The target is an EthD domain-containing protein: MQACKLVAFSTPVPGRELELETWYDTQHIPDCLKLDGFVAAQRYRIDQQPKGVDVPAWRVMVVYDIESEDIDAALAQIPKAVHTPAMPMTDALDMSTALRVVATAASSRFVKC

The starting design is an 89-residue minibinder: KTIVLTPDSKEELKKKRDFGEKNVESIYEYEDEDGNIILIEKEKDGRYILSLNGFYYKPVEIKDGETVTVKYQDIEVILTKEALEKLAQ

Structure prediction before any mutation:
């Protein structure tokens, strides 16, 4: 059994911010959590953007917790599912700036004593 | 690793998707021997949006007639001008 985080950054089409957030919370995240190995998720709003660097001005970050025997197979479920009835997408998402990264814990969790 | 998509390869892009998005004209899928999945979304405004394994990249307009190169991490995807022209038909 392996574990990772899938971190999805995205930007709404201007003026459609609530539509994007609603689609995430009511459609997309629930659809992702139906996939094998997707065990939890949380959506964040990015309130402060980096300055002085050439990066997209993302507004949305979703962190998925994944636990699977085969992480690559677990991740491959998303590109297979998007734009089908099982995982409808939205025009409120600016696809041109979307980015996803995969991260594995490289340490135990540090907690304040 | 380099993945080259051409209209003449055995691994032609397959039209795969039903979609409800009004701004999307067509969605094509290619899967290589290692299980990498490439989606190409043709937008009604003439843009193409390529993704690799669920990652998205800059839009590409076919009118420039150039070979399109898209990189994510250690994978490079090359979509030839001929392939883009075939998708435009």
């Amino acid at each position: 059994m392996q574990a990772c985080k899938l971190v999805a950054f995205s930007t709404p089409v201007p003026g459609r911010e609530l539509e994007l957030e609603t689609w995430y919370d009511t459609q997309h995240i629930p659809d992702c959590l139906k996939l094998d190995g997707f065990v939890a998720a949380q959506r964040y709003r990015i309130d402060q953007q980096p300055k002085g660097v050439d990066v997209p001005a993302w507004r949305v970050m979703v962190v998925y917790d994944i636990e699977s025997e085969d992480i690559d197979a677990a991740l491959a479920q998303i590109p297979k599912a998007v734009h089908t009835p099982a995982m409808p997408m939205t025009d409120a998402l600016d696809m041109s700036t979307a980015l996803r990264v995969v991260a594995t814990a490289a340490s135990s969790r540090f907690v304040k004593c | 690793k380099t993945i080259v998509l051409t209209p003449d390869s055995k691994e032609e892009l397959k039209k795969k998707r039903d979609f409800g998005e009004k701004n999307v004209e067509s969605i094509y899928e290619y899967e290589d021997e290692d299980g990498n999945i490439i989606l190409i979304e043709k937008e009604k405004d003439g843009r193409y949006i390529l993704s690799l394994n669920g990652f998205y990249y800059k839009p590409v307009e076919i009118k420039d007639g150039e070979t399109v190169t898209v990189k994510y991490q250690d994978i490079e995807v090359i979509l030839t001008k001929e392939a883009l022209e075939k998708l435009a038909q």

The site runs from a target helix carrying P79 and K80, through a long loop containing H83, D91 and M95, to a strand around R100. The binder meets it with several strands and their neighbouring loops. Every structure and binding outcome here is computed, not measured.

## Trial 1: Positions 18, 54 and 55

With D18→H/G54→E/F55→M, recognition of the target is predicted to improve. In a binder loop, G54's backbone hydrogen bond to target R100 gives way to E54 resting against target I78, P79 and V82. On strand 5, M55 keeps phenylalanine's contacts with target R100 and V101, reaches V102, and bonds backbone to backbone with R100. H18, like the aspartate before it, only grazes target H83.

Binder Y57 also takes over from Y56 against target M95 and hydrogen-bonds to R100. A closer fit along the target strand may explain the gain, though no swap is isolated. This becomes the current lead.

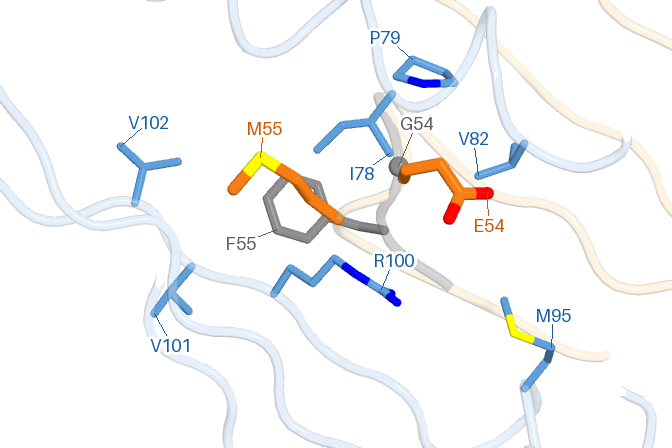
F55→M/G54→E near target P79, V82 and R100 to V102, with old side chains gray, new ones orange and target residues blue. These views use one predicted model apiece and draw its polar contacts as dashes; a bond that most other predictions lack is treated as absent in the text.

## Trial 2: A longer amide

If N53→Q is made, predicted binding is severely compromised. The binder's loop residue N53 only brushes target P79, yet one extra methylene leaves no reliable bound arrangement. That faint contact does not explain the loss.

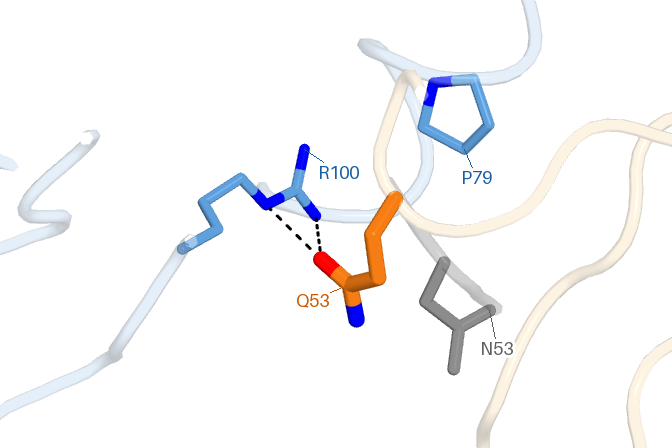
N53→Q beside target P79 and R100.

## Trial 3: Around strands 4 and 5

Carrying R47→I/N53→F/M55→E, the binder is expected to bind far less readily, and its placement becomes uncertain. R47 and N53 hardly reach the target in the current lead, while M55 lies against target R100 to V102. Burying a charge there could be costly, but the other swaps may contribute.

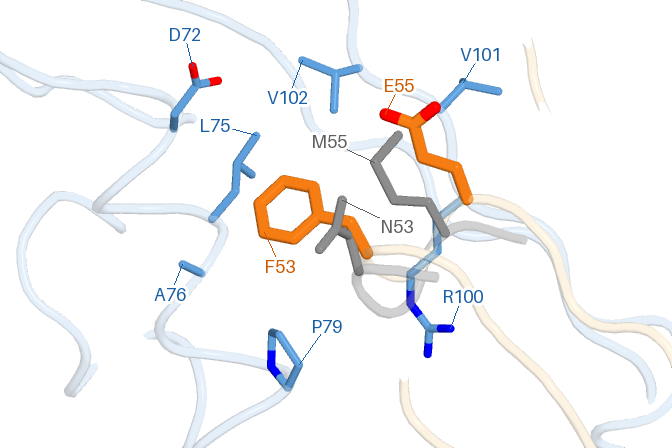
M55→E/N53→F near target A76, P79 and R100 to V102.

## Trial 4: A loop and strand 3

F19→H/E21→K/I37→T/L39→I seems to hurt modelled binding badly. No dependable complex emerges. In the current lead, F19 covers target T84, P85 and P88, E21 hydrogen-bonds to target H83, and I37 leans on target P79 and K80, with L39 at the margin. Reversing a charge while making hydrophobic contacts more polar plausibly disrupts this patch.

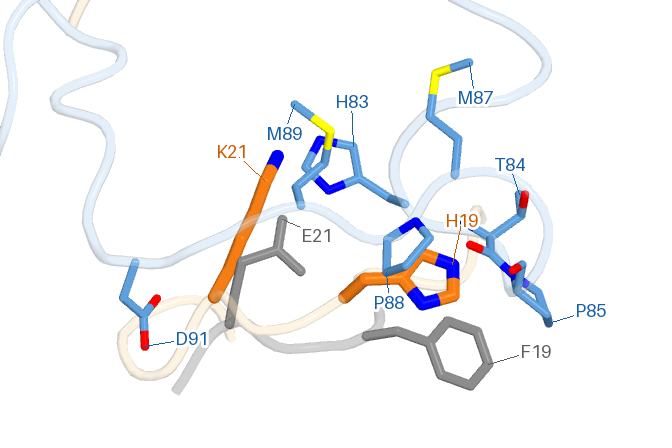
E21→K/F19→H overlaid on the earlier pose, near target H83, T84, P85, P88 and M89.

## Trial 5: Charges and branched side chains

Should K22→E/E29→Q/I37→T/M55→I be made, recognition is predicted to deteriorate sharply. The variant cannot be placed reliably. Q29 lacks the charge behind E29's salt bridge to target K80, and E22 puts an acid where the backbone bonds to target D91. Either might hurt, as might altered packing at binder positions 37 and 55.

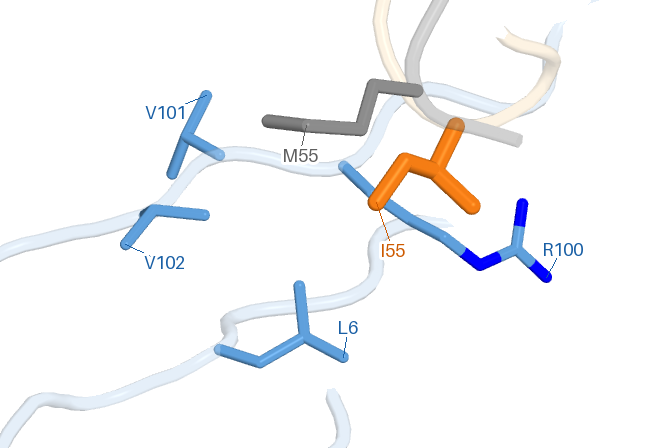
M55→I overlaid on the earlier pose, beside target L6 and R100 to V102.

## Trial 6: Across the binding face

If R17→I/F19→P/E41→M/Y57→H is made, computed binding improves. In the binder loop, I17 settles on target P85, where arginine only skimmed H83 and T84, and P19 retains contact with target T84 and P85. On strand 3, M41 presses against target M95, which glutamate scarcely reached. H57 trades tyrosine's hydrogen bond to target R100 for one to the A98 backbone.

Nonpolar partners for proline and methionine make chemical sense, though credit belongs to the whole set. It becomes the current lead.

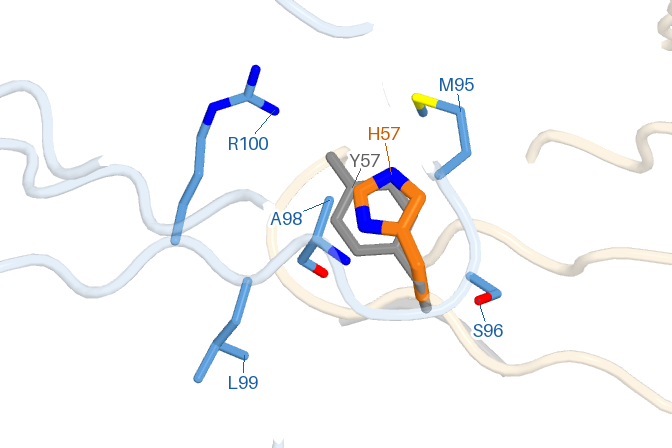
Y57→H among target M95, A98 and R100.

## Trial 7: Positions 23, 49 and 59

With N23→L/I49→R/P59→A, the binder is predicted to bind much less readily. L23 loses the backbone hydrogen bond to target D91. R49 keeps target M95 but lets go of S96, as does A59. The binder also loses its hold on target P85, suggesting that the disturbance spreads.

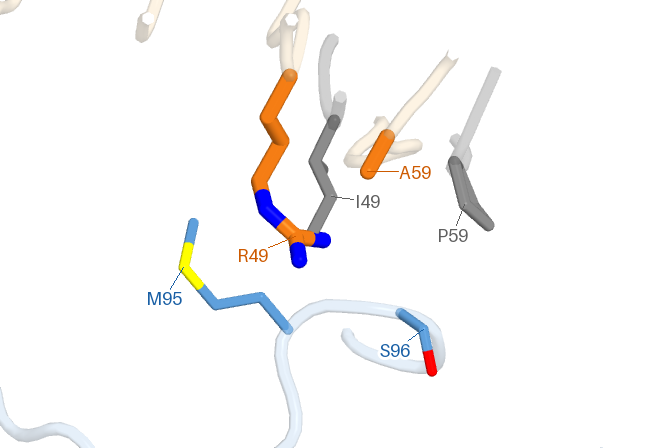
I49→R/P59→A beside target M95 and S96.

## Trial 8: A charge reversal

E31→R appears very damaging to predicted binding. On binder strand 2, E31 forms a salt bridge with target K80. Arginine presumably turns that attraction into repulsion, and no convincing complex remains.

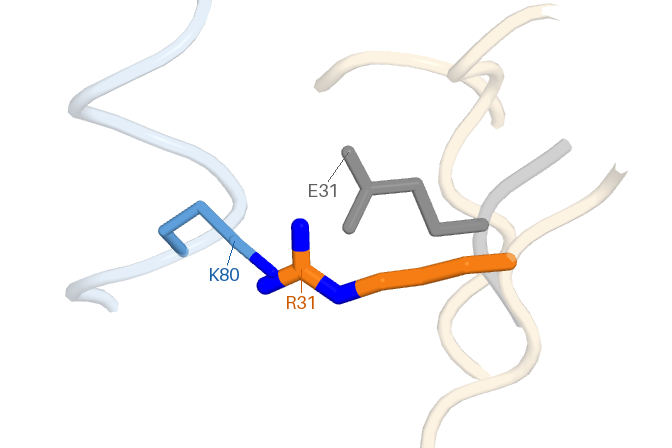
E31→R overlaid on the earlier pose, beside target K80.

## Trial 9: Swaps in two loops

Should E21→T/N53→T/E54→K be made, modelled recognition deteriorates steeply, leaving the binder's position unresolved. In the current lead, E54 now forms a salt bridge with target R100, which lysine would probably repel. The glutamate that bonds to target H83 and the marginal N53 go too, so blame cannot be assigned.

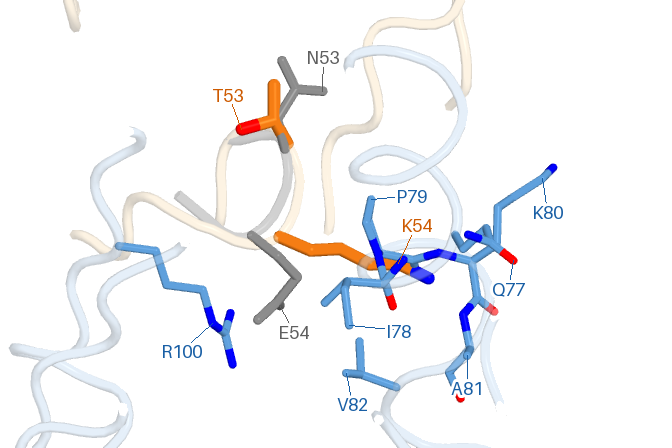
E54→K/N53→T overlaid on the earlier pose, near target I78, P79, V82 and R100.

## Trial 10: One carbon shorter

If I27→V is made, binding is expected to improve. Both side chains sit on binder strand 2 against target H83, so the contacts do not explain the preference. V27 joins the current lead.

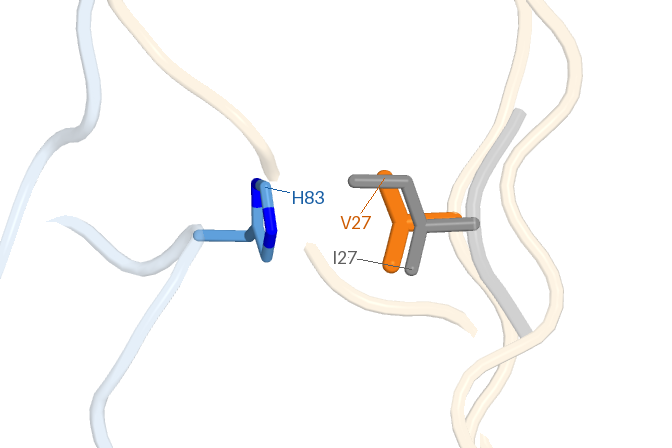
I27→V beside target H83.

## Trial 11: Polar side chains

Bearing E21→H/N23→E/R47→K/H57→Y, the binder is predicted to engage far less readily, with no trustworthy placement. The swaps replace the binder's partners for target H83, D91, D94 and A98, respectively. K47 keeps the charge needed for R47's salt bridge, and Y57 appears in earlier leads, so suspicion falls more on losing E21 or putting an acid beside target D91.

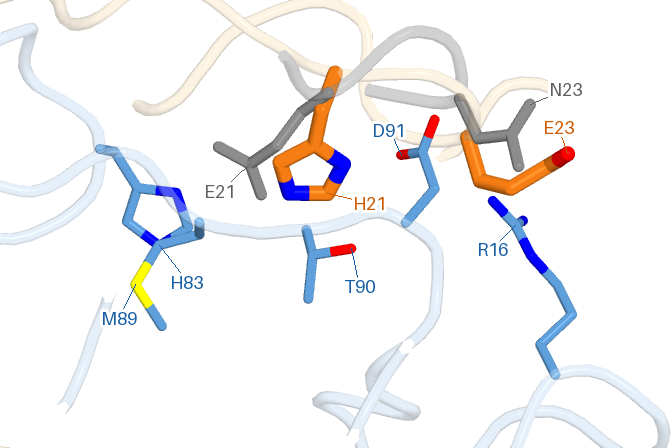
E21→H/N23→E overlaid on the earlier pose, near target H83, M89, T90 and D91.

## Trial 12: Tyrosine on strand 3

L39→Y seems to hurt computed binding greatly. Leucine lightly touches target P79, V82 and H83, while tyrosine lies firmly against them and hydrogen-bonds to the P79 backbone. The added contacts do not account for the loss, though the ring may crowd the site.

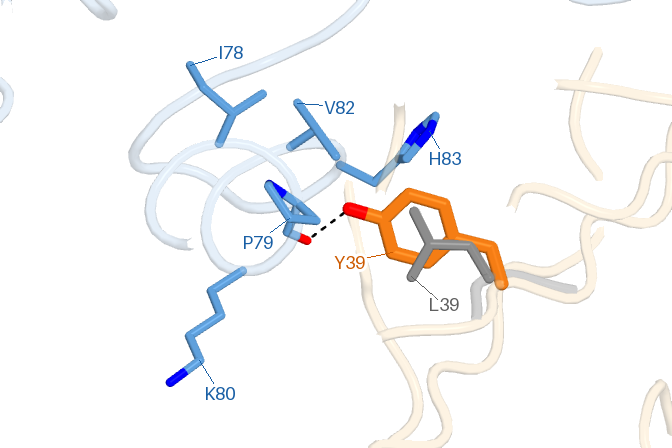
L39→Y among target P79, V82 and H83.

## Trial 13: Replacing a proline

With P59→N, recognition is predicted to deteriorate. Proline on binder strand 5 rests against target S96, which asparagine barely reaches. The ring may supply both a snug contact and backbone rigidity.

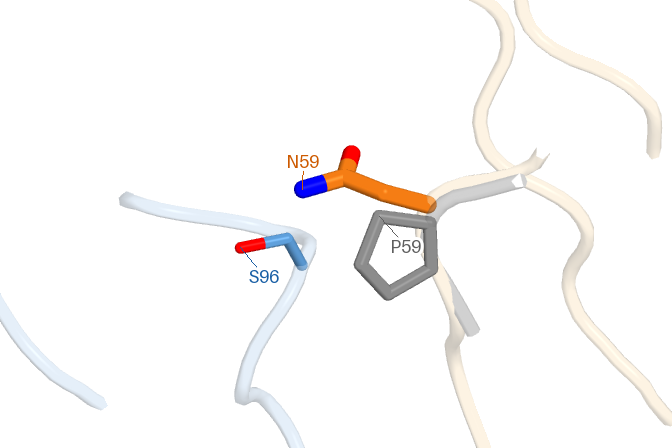
P59→N beside target S96.

## Trial 14: A loop and strand 6

If E21→L/V24→I/Y72→E is made, modelled binding is heavily compromised, and no clear docking position emerges. Binder V24 and Y72 are peripheral, whereas E21 nestles against target H83, M89 and T90. Leucine cannot make its side-chain hydrogen bond, a plausible but unisolated cause.

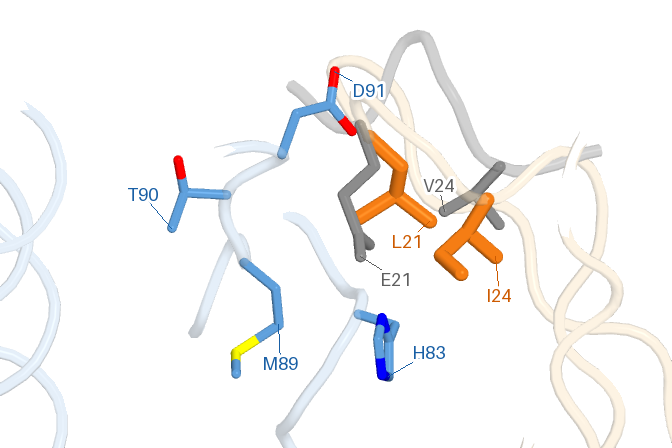
E21→L/V24→I overlaid on the earlier pose, near target H83, M89, T90 and D91.

## Trial 15: Histidine on strand 3

After L39→H, the binder is expected to bind far less readily. Like tyrosine, histidine gains a hydrogen bond to the target P79 backbone. Meanwhile, binder E21 loses its packing against target H83, and binder I49 leaves target M95 and S96. A polar ring here may fit locally at the expense of the wider interface.

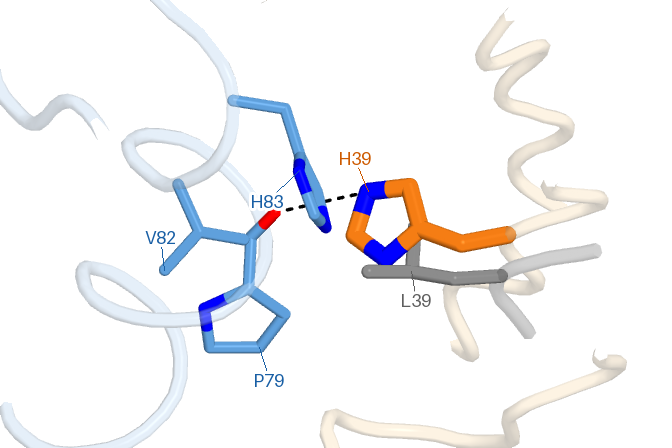
L39→H among target P79, V82 and H83.

## Trial 16: Threonine in the loop

E21→T alone seems to do major harm to predicted binding. The shorter threonine hydrogen-bonds to target D91 instead of H83. The binder shifts, pulling its P19 off target P85 and its I49 off target M95 and S96. Glutamate's reach probably helps hold the whole face in register.

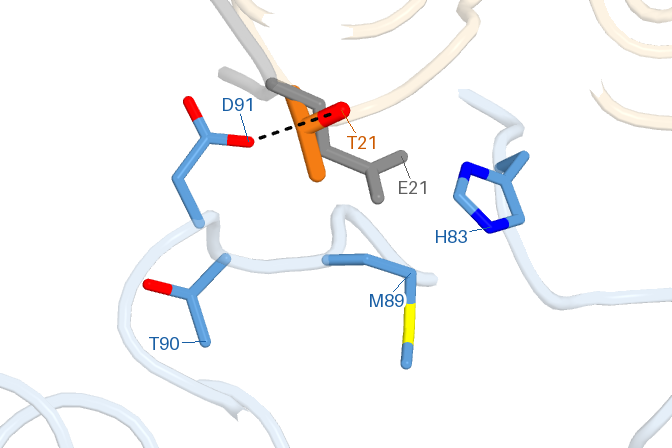
E21→T near target H83, M89, T90 and D91.

## Trial 17: Positions 41, 54 and 56

Should M41→Q/E54→N/Y56→H be made, computed recognition deteriorates. Q41 exchanges packing against target M95 for a hydrogen bond to H83. H56 bonds to the backbone of target A98, which tyrosine only grazed. However, N54 lacks the salt bridge to target R100, and both N54 and M55 lose their backbone bonds to it. These losses apparently outweigh the gains.

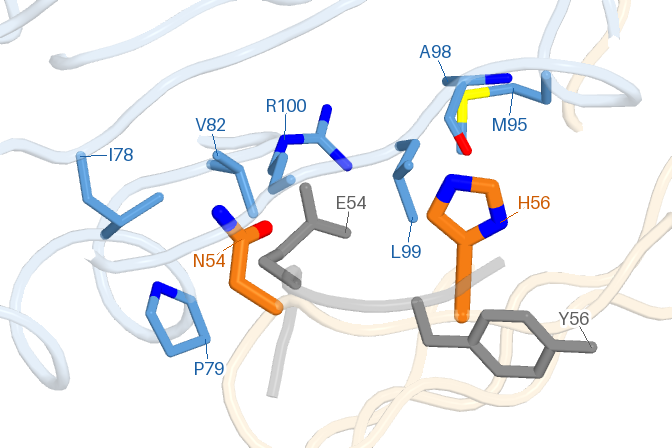
E54→N/Y56→H near target I78, M95, A98 and R100.

## What this target wants

The best design carries D18→H/G54→E/F55→M, R17→I/F19→P/E41→M/Y57→H and I27→V. It has a confidently modelled interface and is predicted to bind far better than the start.

Its sequence is: KTIVLTPDSKEELKKKIHPGEKNVESVYEYEDEDGNIILIMKEKDGRYILSLNEMYHKPVEIKDGETVTVKYQDIEVILTKEALEKLAQ

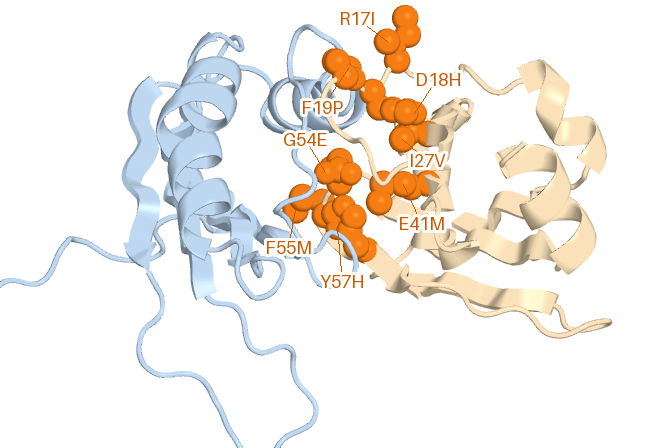
The final complex, with the target pale blue, the binder pale orange and side chains that differ from the start as orange spheres.

The predictions favor well-placed glutamates on the binder: E21 reaching target H83, E31 facing target K80, and E54 beside target R100. Single swaps support the first two, while the evidence for E54 comes from combined swaps.

They also favor compact nonpolar side chains, with V27 against target H83, L39 near target P79 and P59 against target S96. Less directly, they support hydrophobic I17 and P19 at target P85, I37 at target P79, and M41 and I49 at target M95. Along the target strand, they favor binder M55 pairing its backbone with R100, with binder H57 bonding to nearby A98.

The predictions argue against reversing the interface's acidic charges, replacing binder E21 with a short neutral residue, lengthening N53 or putting a polar ring at position 39. An extra hydrogen bond is no guarantee of better predicted binding, especially when established contacts are lost with it.